Nanobody design against a halobacterial output domain protein

The target is a halobacterial output domain-containing protein from Halobacteria, possibly just one domain of it. The binder is a 125-residue nanobody, numbered sequentially along its chain rather than by an antibody scheme. All structures and binding outcomes here are computed, and none is measured.

Target sequence: MSETVESQFTVRDIVNDDIWLKDLNRGLTVAVEATSPHYTAEIRQKISDLSTGDTITAELESQNQLRTIWVFDDVEVETEGTAHRATV

Starting nanobody: QVQLVESGGGSVQAGGSLRLSCAASGSVSSINIVGWFRQAPGKEREGVAALNLWLGKTYYANSVKGRFTVSLDNAKNTVYLQMNSLKPEDTALYYCAAILNLDDSDSSDSNRFYWGQGTQVTVSA

A model of the two together, with the target as the first chain:
């Protein structure tokens, strides 16, 4: 049975197939899969637009019985990190 | 870095109980999930139970639900696996594993899991 968690997060790191999110409500991090057969094209595009430092609202869904594998059901950037706002 | 040391394995008759310990040291504040896994000879390693600190919840494989319980002693940085109503099929090498919070890990280390050495559990008929 899957479990769903909605929260606000900061994107802490993007490493290969892992997106590391710090949960701003709970204060701990969770790793979320960067690629998955679960993802629609819309979600894939939103994921590809994420950068370290972004603050996001996301809904996560577990993919295994022990809840160690997570994917996005939805993600929206609330505040872009410094890398997005760099000025020439 | 995190070190995990399992203990509490041994031999027991079917229907008996054992309690495994997973003592954590090092960057323990970075741990967000502790899992128990097992591997019997000739079989793939399988997940048994997890304590998810991020969510404050415990999870179990269907094969052990109602028989096994995970608990935490924060003062000792130790996670326990209480195994009751043991069956010969529970015979395996049992491992604990930790998933770490990136804030406390070296960014050059991309491992998601840190593993203990394992402790043997043998259940005789």
């Amino acid at each position: 049975m899957s479990e769903t968690v909605e929260s606000q997060f900061t994107v802490r790191d993007i490493v290969n197939d892992d997106i590391w999110l710090k949960d701003l409500n709970r204060g701990l991090t969770v790793a979320v899969e960067a690629t998955s057969p679960h993802y629609t094209a819309e979600i894939r595009q939103k994921i590809s637009d994420l950068s370290t430092g972004d603050t996001i609202t996301a809904e996560l869904e577990s993919q295994n019985q022990l809840r160690t594998i997570w994917v996005f059901d939805d993600v929206e950037v609330e505040t872009e990190g410094t890398a997005h706002r760099a000025t020439v | 870095q995190v070190q995990l040391v399992e203990s509490g394995g041994g031999s027991v008759q079917a229907g008996g109980s054992l309690r495994l310990s997973c003592a954590a040291s090092g960057s323990v504040s970075s741990i967000n999930i502790v899992g128990w896994f097992r591997q019997a000879p000739g079989k793939e390693r399988e997940g048994v139970a997890a304590l998810n600190l991020w969510l404050g919840k415990t999870y179990y494989a269907n094969s052990v639900k109602g028989r096994f319980t995970v608990s935490l002693d924060n003062a000792k940085n130790t996670v326990y696996l209480q195994m009751n109503s043991l069956k010969p099929e529970d015979t395996a090498l049992y491992y604990c594993a930790a998933i770490l919070n990136l804030d406390d890990s070296d960014s050059s280390d991309s491992n998601r899991f840190y593993w203990g050495q394992g402790t043997q559990v043998t259940v005789s008929a």

The site spans strands and loops. It mixes nonpolar target residues (V5, F9, W20, L28, V30, L60, L66, W70) with polar and charged ones (E3, R12, D18, K22, D23, R26, T29, E33, R67, T68). Each step changes the nanobody and is compared with the best design so far.

Step 1. R112F is expected to reduce affinity. R112, in CDR3, forms salt bridges with the target's D18 and E33, and the variant has no reliable pose. Phenylalanine cannot pair with these carboxylates, which probably explains the loss.

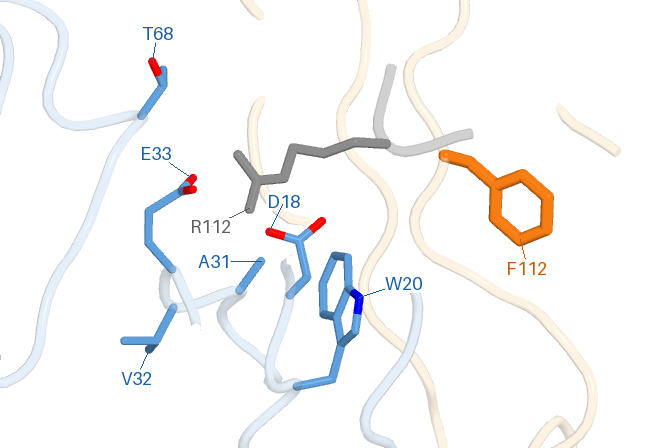
R112F near the target's D18, W20 and E33, with the old side chain gray, the new one orange and target residues blue. Only one of the repeated predictions is pictured each time, with dashes for its possible hydrogen bonds; the text goes by what most predictions agree on, which may be fewer bonds.

Step 2. N32S/L102V is strongly disfavored by the calculation. N32 in CDR1 hydrogen-bonds to the backbone of target T29, while L102 in CDR3 rests against target W20. Both replacements are shorter and might reach less well, but the variant cannot be placed confidently and neither change is tested alone.

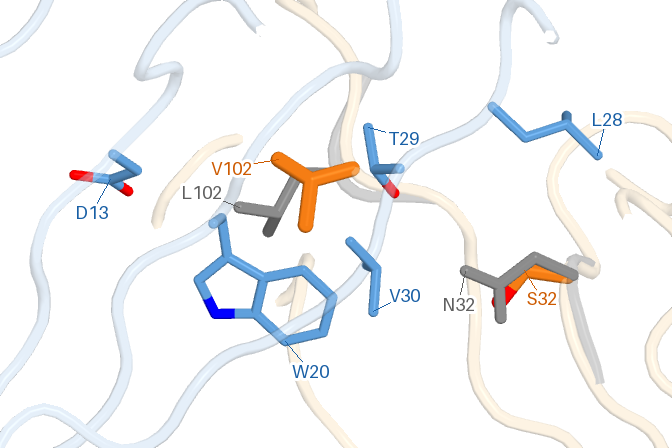
N32S/L102V laid onto the earlier pose, near the target's W20, L28 and T29.

Step 3. W54Y is expected to reduce affinity. This CDR2 tryptophan nestles among the target's V5, F9, D23, R26, L28, V30, L60 and W70, and hydrogen-bonds to D23. No dependable pose emerges for tyrosine, whose smaller ring plausibly fills the pocket less well.

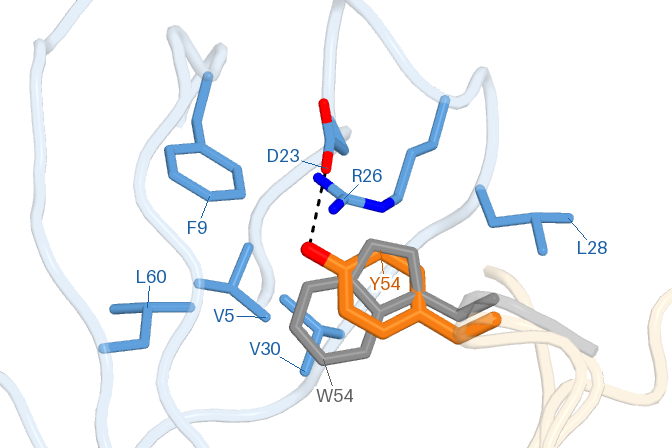
W54Y among the target's F9, D23, L28 and L60.

Step 4. The calculation disfavors Y59E/L100S. Y59 in CDR2 hydrogen-bonds to target E3 and lies against E3, L66 and R67. Glutamate keeps the L66 and R67 contacts and gains a salt bridge to R67, but puts negative charge beside E3, a likely cost. CDR3 position 100 only grazes target W20 before and after. Elsewhere, nanobody Y60 and N62 gain hydrogen bonds to target Q65, while L102 loses W20. The two changes' effects cannot be separated.

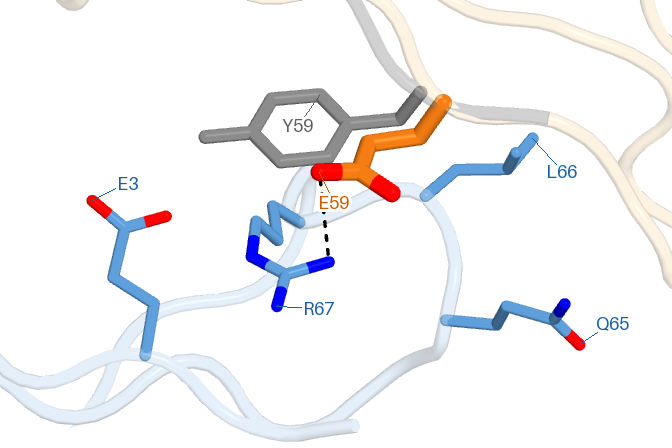
Y59E beside the target's E3, L66 and R67.

Step 5. Y59H is expected to reduce affinity sharply, and its pose is uncertain. Histidine can form hydrogen bonds, but may be too short to reach target E3 while covering L66 and R67 as tyrosine does.

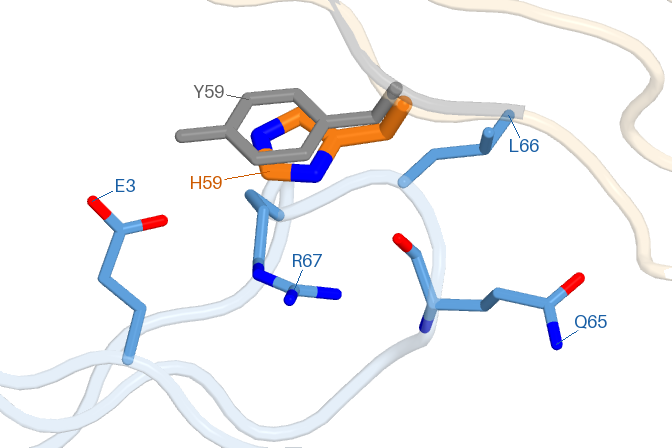
Y59H laid onto the earlier pose, near the target's E3, L66 and R67.

Step 6. W54F/N101H is heavily disfavored, with no trustworthy pose. Phenylalanine is smaller than tryptophan and has no donor for target D23. Histidine replaces a CDR3 asparagine that touches and hydrogen-bonds to target T29. Either change could be responsible, or both.

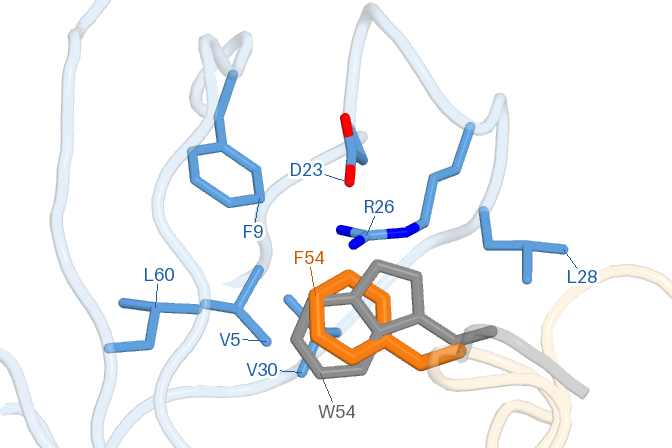
W54F among the target's F9, D23, L28 and V30.

Step 7. With Y59R, predicted affinity falls a long way, and the complex is not confidently modelled. Arginine could in principle pair with target E3, but it would also bring positive charge near R67 and remove the ring that lies on L66. A site flanked by both charges may suit a neutral residue best.

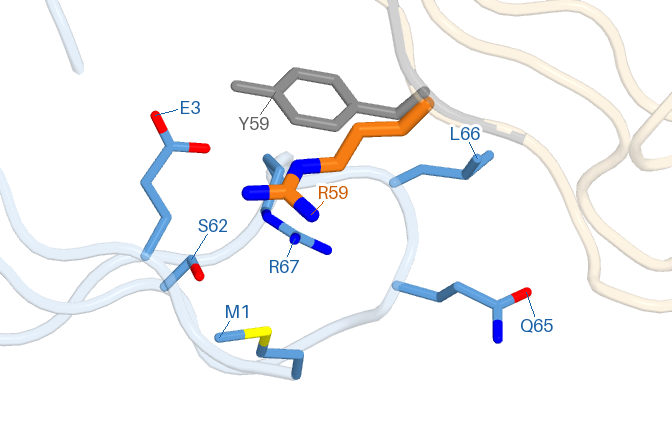
Y59R laid onto the earlier pose, near the target's E3, L66 and R67.

Step 8. W54P is strongly disfavored and yields no reliable pose. Proline offers neither the bulk for the target's pocket nor a donor for D23, and its constrained backbone could also distort CDR2.

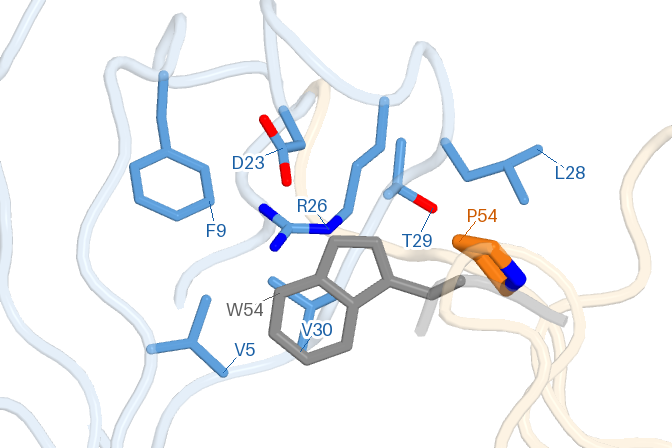
W54P laid onto the earlier pose, near the target's F9, D23 and L28.

Step 9. I31F is expected to enhance affinity greatly and becomes the best design so far. Neither isoleucine nor phenylalanine at this CDR1 position touches the target steadily. The new contact is elsewhere, between nanobody N101 and target L28. The ring might help organize the binding loops, but the contacts do not explain so large a gain. Later steps carry F31.

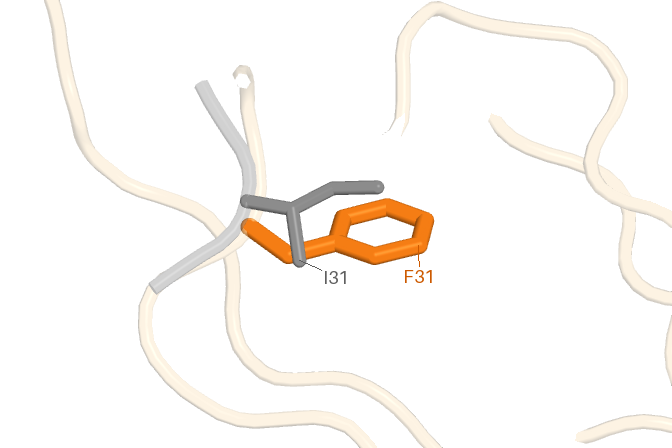
I31F, with no target residue close enough to be drawn.

Step 10. W54V is expected to reduce affinity substantially, and no convincing pose is found. Valine is hydrophobic, but probably leaves much of the pocket empty and cannot hydrogen-bond to target D23.

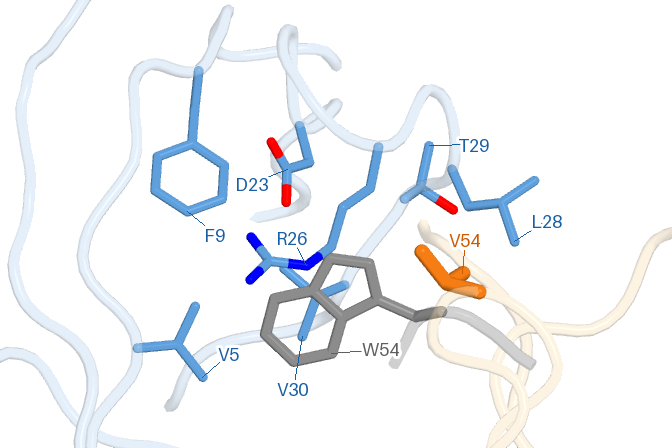
W54V laid onto the earlier pose, near the target's F9, D23 and L28.

Step 11. The calculation strongly disfavors N52D/Y59F, leaving its pose unresolved. N52 in CDR2 only brushes the target's R67 and W70, and aspartate adds a charge there. Phenylalanine keeps the ring at 59 but lacks the hydroxyl that bonds to target E3. Losing that bond is a plausible cost, though N52D may also contribute.

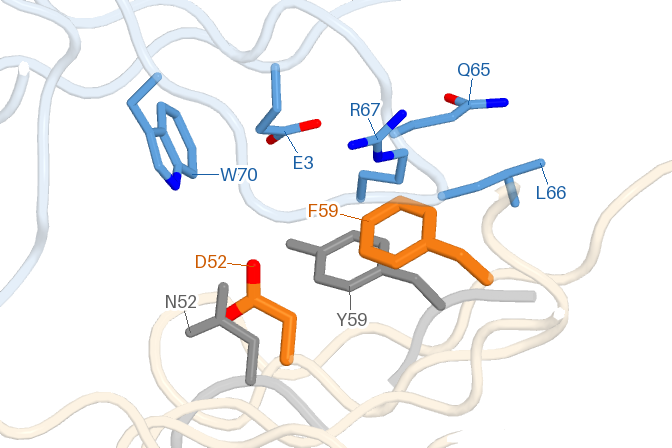
N52D/Y59F near the target's E3, R67 and W70.

Step 12. L55V is expected to reduce affinity. L55 in CDR2 contacts the target's V5, R26 and W70, whereas valine retains only W70. Nanobody W54 gains a backbone hydrogen bond to R26, which apparently does not make up for the shorter reach.

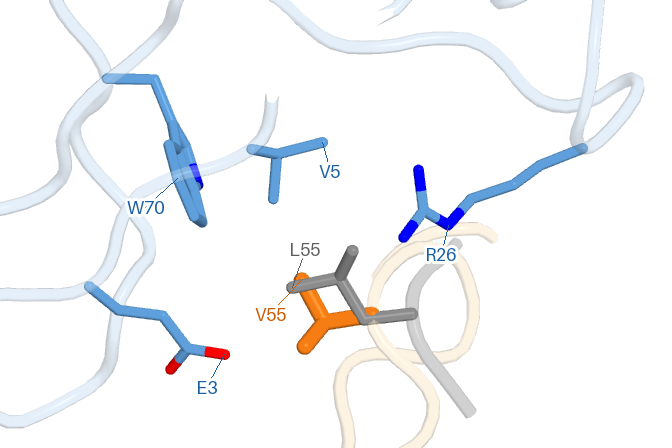
L55V beside the target's V5, R26 and W70.

Step 13. L55F is disfavored by a wide margin, and its placement is unreliable. A rigid ring may crowd the space by the target's V5, R26 and W70. Together with valine's result, this suggests that leucine's size and shape matter here.

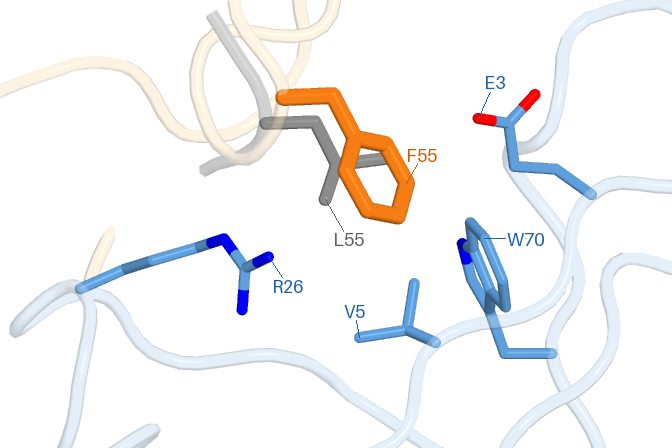
L55F beside the target's V5, R26 and W70.

Step 14. N101V lowers predicted affinity. N101 touches target L28 and hydrogen-bonds to both the backbone and side chain of T29. Valine has no polar side-chain group and merely skims R12 and T29. Nanobody L102 also loses its backbone bond to T29, and F113 loses contact with T68, so the asparagine may help seat CDR3.

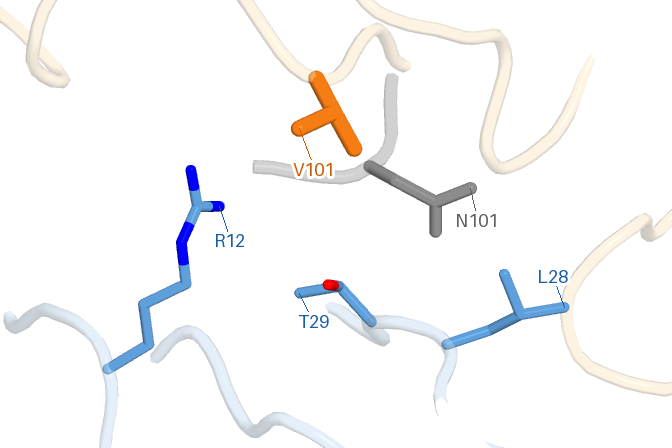
N101V near the target's R12, L28 and T29.

Step 15. N32S/L102I is favored by the calculation and becomes the best design so far. Serine keeps the hydrogen bond to the backbone of target T29. Isoleucine keeps leucine's W20 contact and backbone bond to T29, and nanobody L100 gains a backbone bond to T29, which may account for the gain. Neither change can be credited alone. Step 2 also used S32, but had valine at 102 and lacked F31, so it does not settle the question.

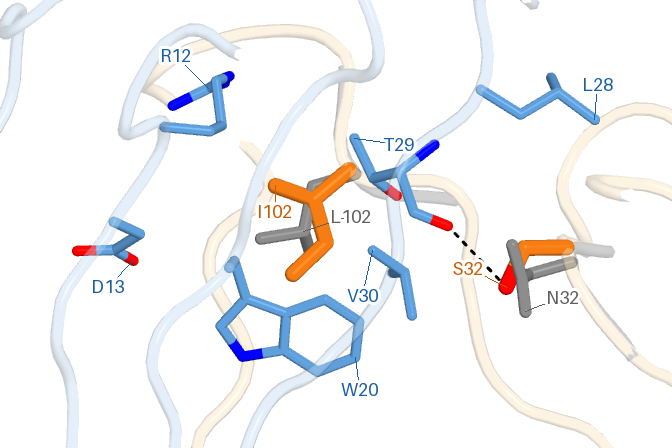
N32S/L102I near the target's W20, L28 and T29.

Step 16. W54Y/S110H is expected to reduce affinity. Tyrosine keeps a hydrogen bond to target D23 but no longer reaches F9 or L60. In CDR3, S110 scarcely meets the target's V15 and N16, while histidine bonds to D13. Nanobody N52 gains a bond to the R67 backbone, but L55 trades V5 and R26 for E3, and D104 loses its backbone bond to R12. A less filled pocket would fit step 3, although the effect of S110H is not isolated.

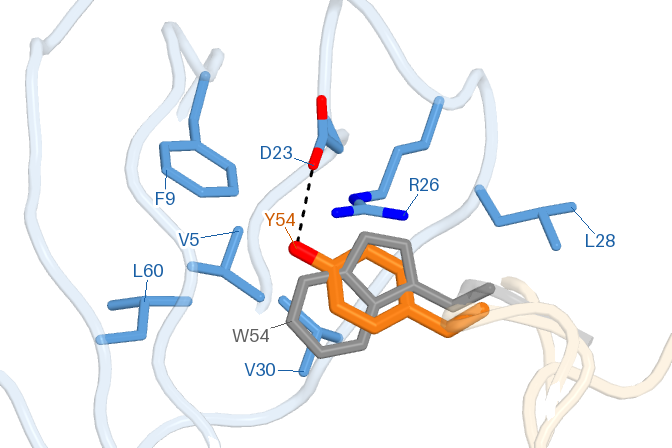
W54Y among the target's F9, D23, L28 and L60.

The best design overall comes from step 15 and carries I31F/N32S/L102I. The calculation favors it far above the start, and its modelled interface is confident.

Final nanobody: QVQLVESGGGSVQAGGSLRLSCAASGSVSSFSIVGWFRQAPGKEREGVAALNLWLGKTYYANSVKGRFTVSLDNAKNTVYLQMNSLKPEDTALYYCAAILNIDDSDSSDSNRFYWGQGTQVTVSA

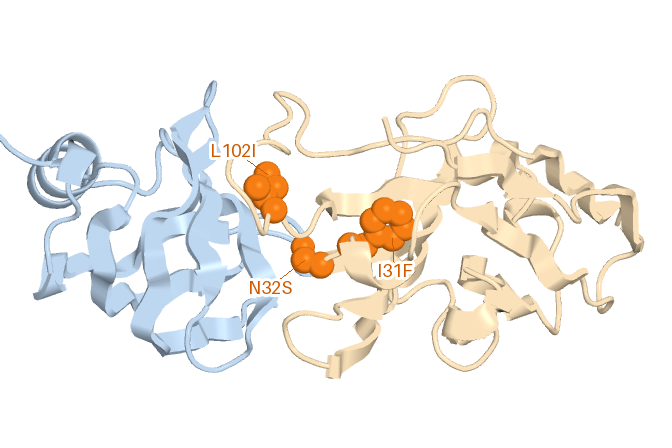
The final complex, with the target pale blue, the nanobody pale orange and the side chains that differ from the start as orange spheres.

For this target, the predictions favor a CDR2 built around W54, which fills a largely nonpolar pocket and bonds to target D23. Beside it they favor a medium-sized leucine at 55 and a neutral tyrosine at 59, which bonds to target E3 while lying on L66 and R67.

Along the target strand containing T29, they favor hydrogen bonding from a small polar residue at nanobody position 32, asparagine at 101 and the backbone at 100 and 102, with isoleucine at 102 against target W20. R112 supplies positive charge for the target's D18 and E33. The salt bridges from nanobody K57 to E3 and D103 to K22 are present in the final model but untested. Phenylalanine at 31 is strongly favored despite making no steady contact.

The predictions argue against smaller residues at 54, valine or phenylalanine at 55, charged residues or histidine at 59, and nonpolar replacements for N101 or R112.